The target is an S-layer protein C-terminal domain-containing protein from Lactobacillus acetotolerans, possibly just one domain of it.

Target sequence: MKANNFTKVAYPDLANSELSPNAKQDSNKAFTVKALKHNAYLYNQEGKRANKVILNLNSKVKTYGTKTINGRKFYVADNNYYIAAGNIDATKRKLTHNAYVYSQYGNRLGRKVVKQYQVVGTYGDPVGIHGKSYYIIGSGRYLKRANFETR

The starting binder is a 73-residue miniprotein: MEDVYWQFLIEVKGKDYFLKIYENPEGMLIAEGYTYKEGKEKDLLYKKSASKKEESMMSIVEEFISFLEKLNQ

The predicted pose of the binder on its target:
Amino acid sequence: MKANNFTKVAYPDLANSELSPNAKQDSNKAFTVKALKHNAYLYNQEGKRANKVILNLNSKVKTYGTKTINGRKFYVADNNYYIAAGNIDATKRKLTHNAYVYSQYGNRLGRKVVKQYQVVGTYGDPVGIHGKSYYIIGSGRYLKRANFETR
Amino acid sequence: MEDVYWQFLIEVKGKDYFLKIYENPEGMLIAEGYTYKEGKEKDLLYKKSASKKEESMMSIVEEFISFLEKLNQ
Repeated sequence: MKANNFTKVAYPDLANSELSPNAKQDSNKAFTVKALKHNAYLYNQEGKRANKVILNLNSKVKTYGTKTINGRKFYVADNNYYIAAGNIDATKRKLTHNAYVYSQYGNRLGRKVVKQYQVVGTYGDPVGIHGKSYYIIGSGRYLKRANFETR
Repeated sequence: MEDVYWQFLIEVKGKDYFLKIYENPEGMLIAEGYTYKEGKEKDLLYKKSASKKEESMMSIVEEFISFLEKLNQ
């Protein structure tokens, strides 16, 4: 049983040949701590997955600004890793239907309803829970993707 | 100072594990590895501290994966 939909992929070269034995943390660089709101892959400078590890939501990581790679916005992390910005920053989306709020397990959270036409922040790509697709809107709070569609 | 921590869900040989790495005020990285079951970290099975002068977060992740590979031989 898996709570999150991360899949195993073939690794690129994990030994980053551009990093020397001195590629330790740069402790003098200004940073901002950010919380992940969605599970995230670690990307390299070319915008490709650097390894098969998944950085879990609720991580709090040092970030060193943002960068656009191949049209995608990333936060710059330690050790020349990059994290897709949508996993940290909300994307505003407008509901087309009333929506129940669900837990990370797909259980309805009581009678909570977000009204049609409200704008909510979502984080990252939709996640699958028991065959249905959801957007994450906050800690333990999910809305079905179908309620943002025109039908 | 803001708490800084990285959390990793790691699969080795069909089993799930959870690794949490903290950075303490002295600049040490503290790693704790757990079995992971039904969306929760369960049993602590790995603990390590390392100076940031000597190791990066990802080198600690690689060491944990190596530990898990040996554990599951």

The site centres on a target loop running from Val53 to Ser59 and the strand that follows, Lys60 to Lys62. The binder lays its first strand alongside, pairing backbones through its Tyr5 and Gln7, while its Trp6 and Phe8 rest on the target's Leu55 and nearby valines.

Every structure and outcome here comes from computation, not experiment. Each variant carries two mutations in the binder and is compared with the reference, the best design so far.

Q: Would tyrosine 5 to phenylalanine, with phenylalanine 8 to aspartate, strengthen the binder's grip?

A: No, the predicted grip is far weaker, and the variant has no reliable pose. Tyr5 hydrogen-bonds to the backbone of target Asn58, and Phe8 covers target Val53 and Leu55. Losing a hydroxyl could matter, but putting a charge against that greasy patch seems the likelier cost.

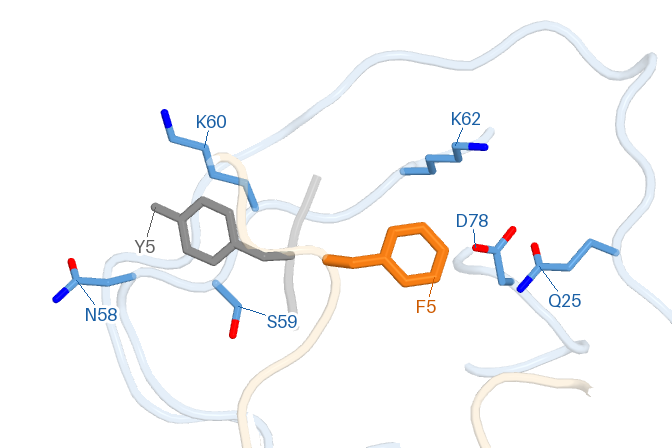
Tyrosine 5 to phenylalanine, overlaid on the earlier pose near target Asn58, Ser59 and Lys60, with the old side chain gray, the new one orange and target residues blue. In every panel, a dashed line is a polar contact in that particular model; the text goes by what most predictions agree on, which may be fewer bonds.

Q: Is phenylalanine 18 to histidine, with glutamate 54 to leucine, harmful or helpful to the complex?

A: Harmful, by prediction, and the binder's placement becomes uncertain. Phe18 lies against target Asn56, whereas Glu54 has no lasting contact. A smaller, more polar ring may cover Asn56 less well.

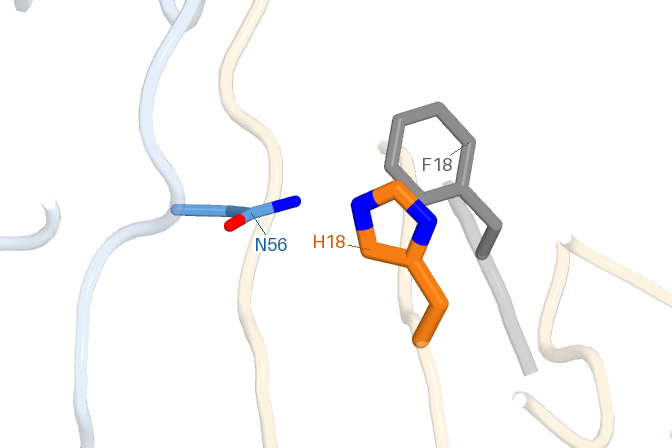
Phenylalanine 18 to histidine, beside target Asn56.

Q: Can we make leucine 9 to asparagine and tyrosine 34 to phenylalanine without losing binding?

A: Yes, predicted binding improves greatly. Leu9 only grazes target Ile54 and Asn56; in the shifted pose, Asn9 makes a backbone-to-backbone hydrogen bond with Ile54, extending the strand pairing. Since that bond uses no side-chain atoms, asparagine presumably helps by letting the strand settle. Position 34 stays off the interface, though it may contribute indirectly. This variant becomes the reference.

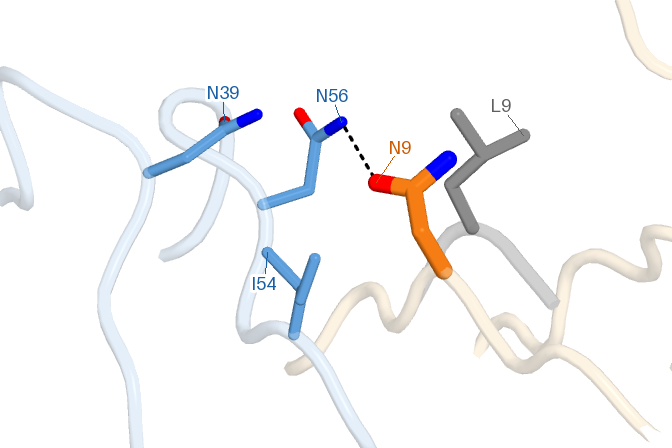
Leucine 9 to asparagine, with target Asn39, Ile54 and Asn56.

Q: Does valine 12 to phenylalanine, with lysine 53 to arginine, reduce affinity?

A: Yes, it reduces the computed affinity. Val12 touches target Tyr11, but the larger phenylalanine does not, and position 53 makes no stable contact either way. The binder moves, giving up the new bond to target Ile54 and the contact between its Phe18 and target Asn56.

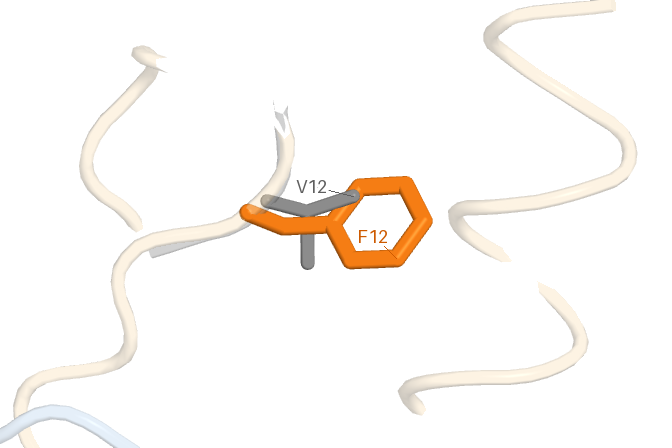
Valine 12 to phenylalanine, with the old binder overlaid on the new pose and no target residue near enough to draw.

Q: What is the predicted effect of phenylalanine 18 to leucine with valine 61 to lysine?

A: Negative, strongly so, with no trustworthy pose. Leucine removes the flat ring lying on target Asn56, and lysine brings a charge to a helix position that brushes target Val53. Either could be responsible.

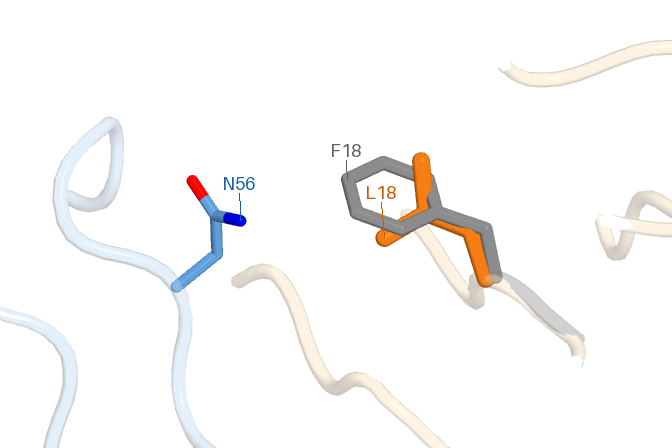
Phenylalanine 18 to leucine, overlaid on the earlier pose beside target Asn56.

Q: What affinity change is expected for valine 4 to methionine with isoleucine 65 to valine?

A: A large decrease is expected, and the docking is uncertain. Val4 sits against target Val33 and Lys62, where a longer side chain may not fit. Ile65 reaches target Tyr11, and valine is one carbon shorter.

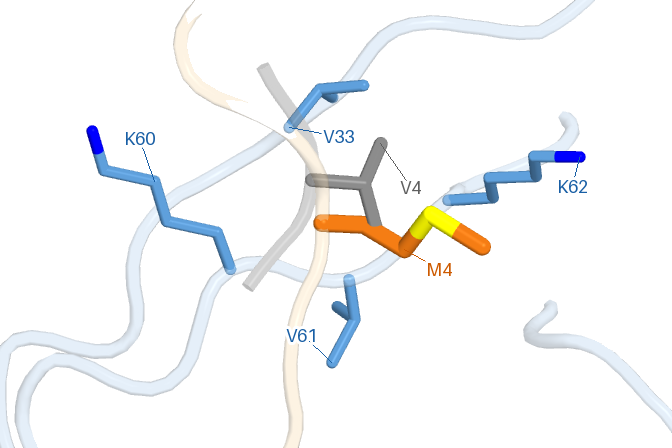
Valine 4 to methionine, among target Val33, Lys60, Val61 and Lys62.

Q: Would isoleucine 10 to aspartate, with phenylalanine 18 to valine, tighten the grip?

A: No, the modelled grip weakens sharply, leaving no dependable pose. Ile10 rests on target Val53, a poor neighbour for a carboxylate. Target Asn56 again loses its aromatic partner, although Phe18 has never been changed alone.

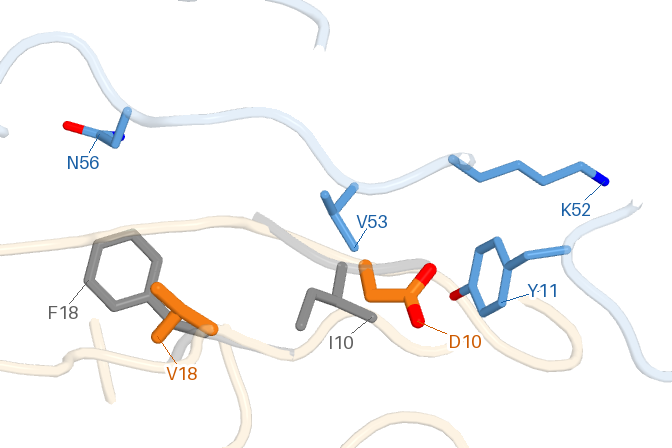
Isoleucine 10 to aspartate and phenylalanine 18 to valine, overlaid on the earlier pose near target Val53 and Asn56.

Q: Does valine 61 to leucine, with glutamate 69 to arginine, help or harm the complex?

A: It is predicted to harm it. Leu61 does sit more fully on target Val53, and a salt bridge appears between binder Asp16 and target Lys8. But Arg69 drops a faint contact with target Tyr11, and Phe18 leaves target Asn56. New contacts need not make up for old ones.

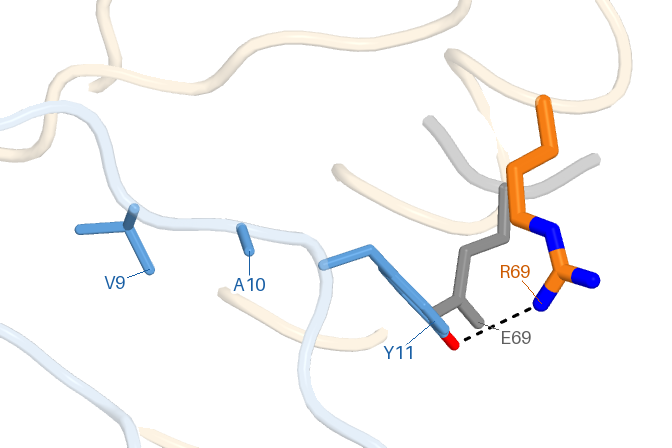
Glutamate 69 to arginine, near target Val9, Ala10 and Tyr11.

Q: Is binding safe if we make asparagine 9 to leucine and proline 25 to glutamate?

A: No, predicted binding drops steeply, with no settled pose. This undoes the mutation that accompanied the backbone bond to target Ile54, which supports a role for Asn9. Pro25 is away from the interface, but replacing it could also loosen its loop.

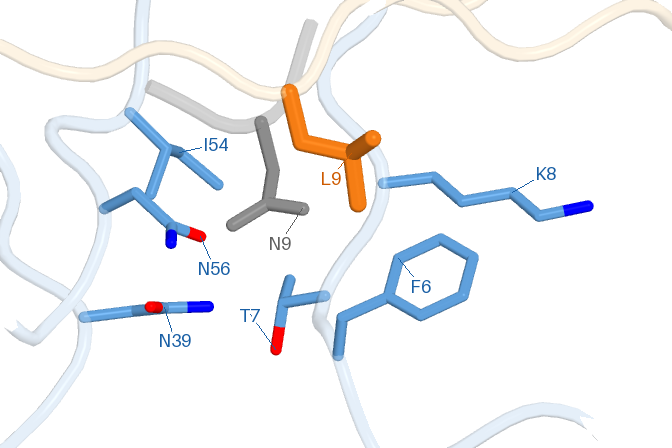
Asparagine 9 to leucine, near target Asn39, Ile54 and Asn56.

Q: Does glutamate 23 to lysine, with glutamine 73 to phenylalanine, lower affinity?

A: Yes, the computed affinity falls a long way, and the pose is in doubt. Glu23 forms a salt bridge with target Lys62, so reversing its charge probably turns attraction into repulsion. Gln73 has no regular target contact to lose.

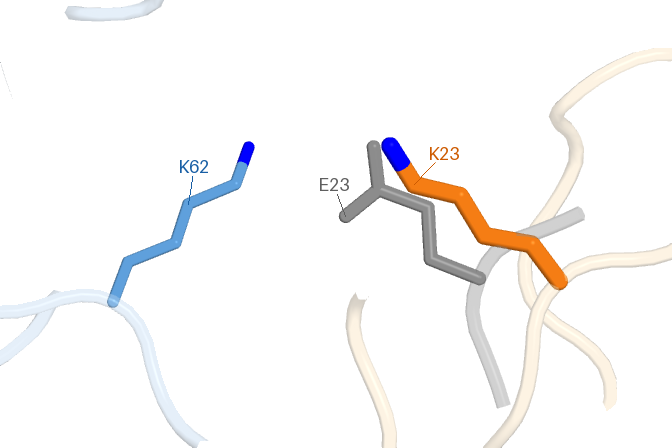
Glutamate 23 to lysine, overlaid on the earlier pose beside target Lys62.

Q: What is the predicted effect of valine 12 to tryptophan with glutamate 54 to serine?

A: Very negative, and no convincing pose emerges. Glu54 is not engaged with the target, while Val12 meets target Tyr11. Both aromatic replacements at position 12 have fared poorly, suggesting limited room there.

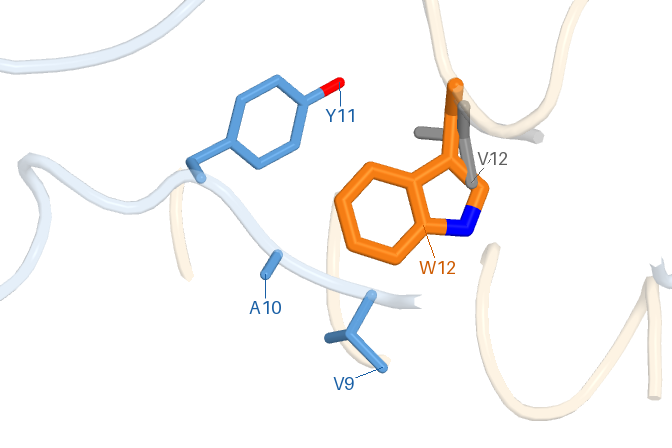
Valine 12 to tryptophan, overlaid on the earlier pose near target Val9, Ala10 and Tyr11.

Q: What should we expect of affinity after serine 56 to threonine and serine 59 to alanine?

A: A predicted increase. Ser56 only skims target Asn22 and Asn79, whereas threonine, with its extra methyl, nestles against Asn79. Ala59 does not contact the target but may steady its helix. The pose adjusts, and binder Gln7 gains a hydrogen bond to the backbone of target Asn58, although binder Glu23 nears the like-charged target Asp78. This variant is now the reference.

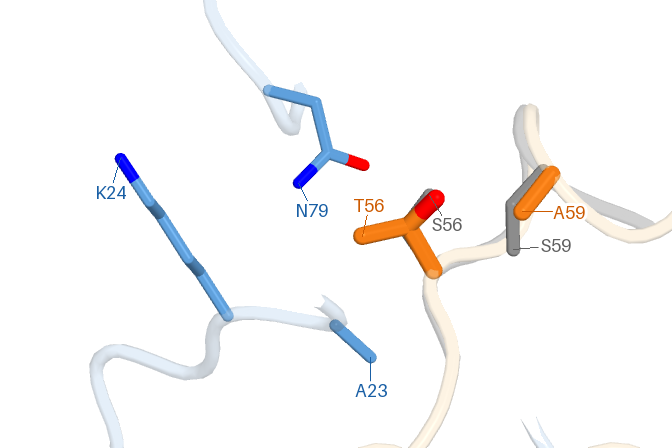
Serine 56 to threonine and serine 59 to alanine, with the old binder overlaid on the new pose near target Ala23, Lys24 and Asn79.

Q: Would glutamate 41 to arginine, with lysine 47 to arginine, strengthen the hold?

A: No, the modelled hold is much weaker. Lys47 lies against target Tyr11, and arginine, despite sharing its charge, loses that contact. Position 41 stays clear of the target. As the binder shifts, Trp6 leaves target Asp78 and Gln7 loses its bond to target Asn58.

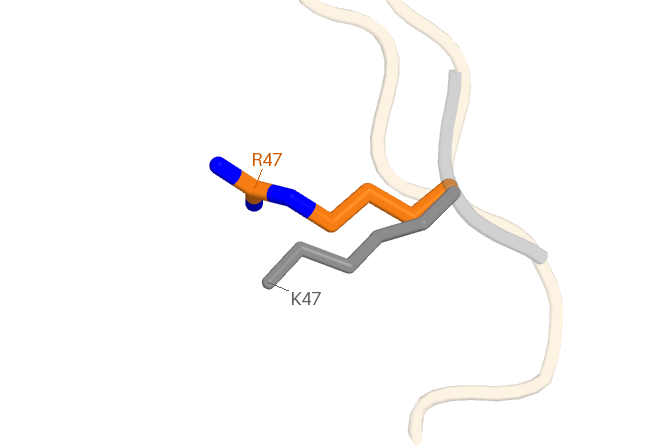
Lysine 47 to arginine, with the old binder overlaid on the new pose and no target residue within drawing range.

Q: Is glutamate 2 to aspartate, with glutamate 23 to tryptophan, helpful or harmful?

A: Very harmful, as computed. The shorter Asp2 no longer reaches target Val33. Trp23 finds target Pro21 and removes the repulsion with target Asp78, but gives up the salt bridge to target Lys62, apparently a poor trade. Binder Tyr5 and Trp6 also lose contacts.

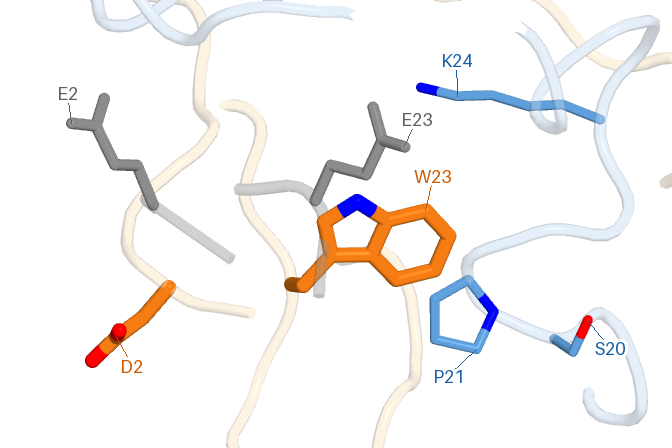
Glutamate 23 to tryptophan and glutamate 2 to aspartate, with the old binder overlaid on the new pose near target Ser20, Pro21 and Lys24.

Q: Can we make lysine 47 to isoleucine and glutamate 54 to histidine and keep binding?

A: No, predicted binding drops heavily. Ile47 keeps the contact with target Tyr11, and His54 spreads over target Glu18, Leu19 and Ser20, where glutamate only brushed Leu19. Yet binder Trp6, Gln7 and Phe18 each lose a contact, so gains at the rim may be pulling the centre out of place.

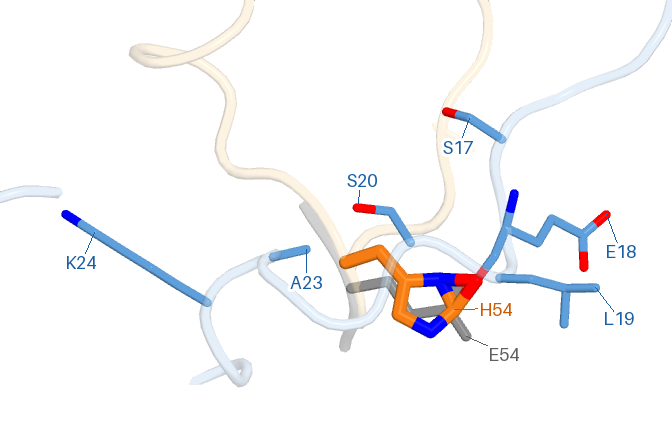
Glutamate 54 to histidine, near target Glu18, Leu19 and Ser20.

Q: Does glutamate 2 to aspartate, with phenylalanine 8 to methionine, cost affinity?

A: Yes, a great deal of predicted affinity. Asp2 scarcely reaches target Val33. Met8 keeps target Leu55 but loses Val53, suggesting that this patch needs a ring's breadth as well as hydrophobicity. Binder Gln7 also comes away from target Asn58.

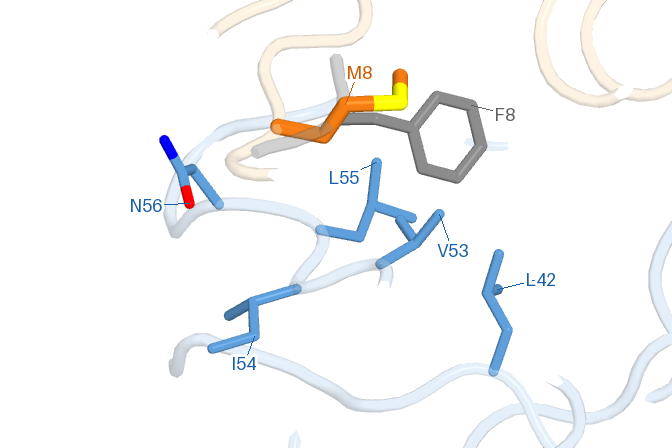
Phenylalanine 8 to methionine, near target Leu42, Val53 and Leu55.

Q: How do methionine 1 to aspartate and lysine 48 to arginine affect modelled binding?

A: Negatively, and by a wide margin. Position 1 never holds the target, and only a faint contact between Lys48 and target Ser17 disappears, so these local contacts do not explain the result. The shifted pose again loses binder Trp6 against target Asp78 and the Gln7 bond to target Asn58.

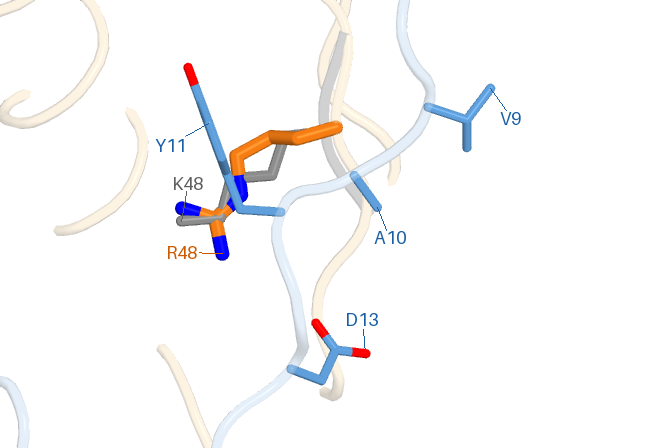
Lysine 48 to arginine, with the old binder overlaid on the new pose near target Val9, Ala10, Tyr11 and Asp13.

Q: What affinity change is expected for isoleucine 65 to glutamine with phenylalanine 67 to leucine?

A: An increase is expected. Ile65 just grazes target Val53, whereas in the adjusted pose Gln65 hydrogen-bonds to target Asn51. An amide suits this polar edge of the patch, although Leu67, which does not touch the target, may contribute through the fold. This variant becomes the reference.

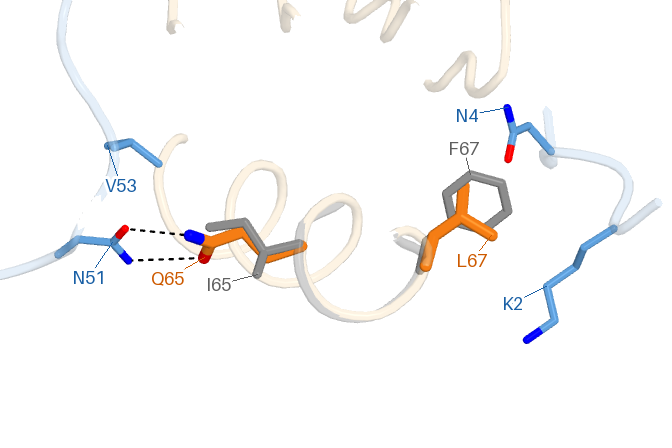
Isoleucine 65 to glutamine and phenylalanine 67 to leucine, with the old binder overlaid on the new pose near target Asn51 and Val53.

That variant is the best overall, with a confidently modelled interface and predicted binding far better than at the start. It carries Asn9, Phe34, Thr56, Ala59, Gln65 and Leu67.

Final sequence: MEDVYWQFNIEVKGKDYFLKIYENPEGMLIAEGFTYKEGKEKDLLYKKSASKKEETMMAIVEEFQSLLEKLNQ

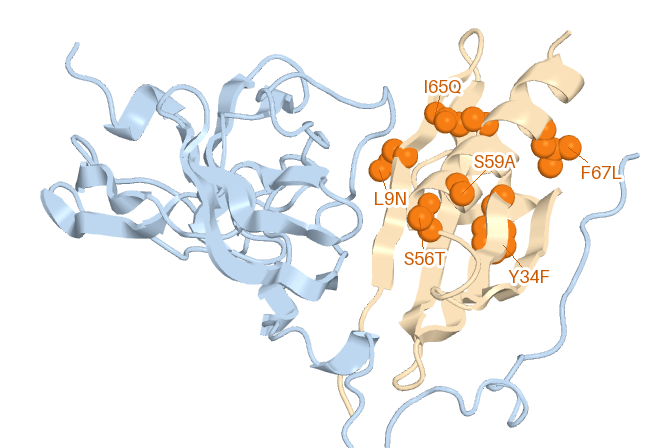
The final complex, with the target pale blue, the binder pale orange and side chains that differ from the start as orange spheres.

So what does this target want? The predictions favor an edge strand whose binder positions 5, 7 and 9 pair with the backbone of target Lys60, Asn56 and Ile54, with asparagine at 9. They favor broad hydrophobic cover of target Leu42, Val53, Leu55 and Val61, supplied by binder Trp6, Phe8, Ile10 and Met58. Around that core, they favor phenylalanine at 18 against target Asn56, glutamate at 23 facing target Lys62, threonine at 56 against target Asn79 and glutamine at 65 bonding to target Asn51.

Because the mutations come in pairs, each individual preference is an inference. With that caution, the predictions argue against charges on the hydrophobic patch, losing the acid at binder position 23, shortening Glu2, enlarging Val4 or Val12, and adding rim contacts at the expense of the central strand.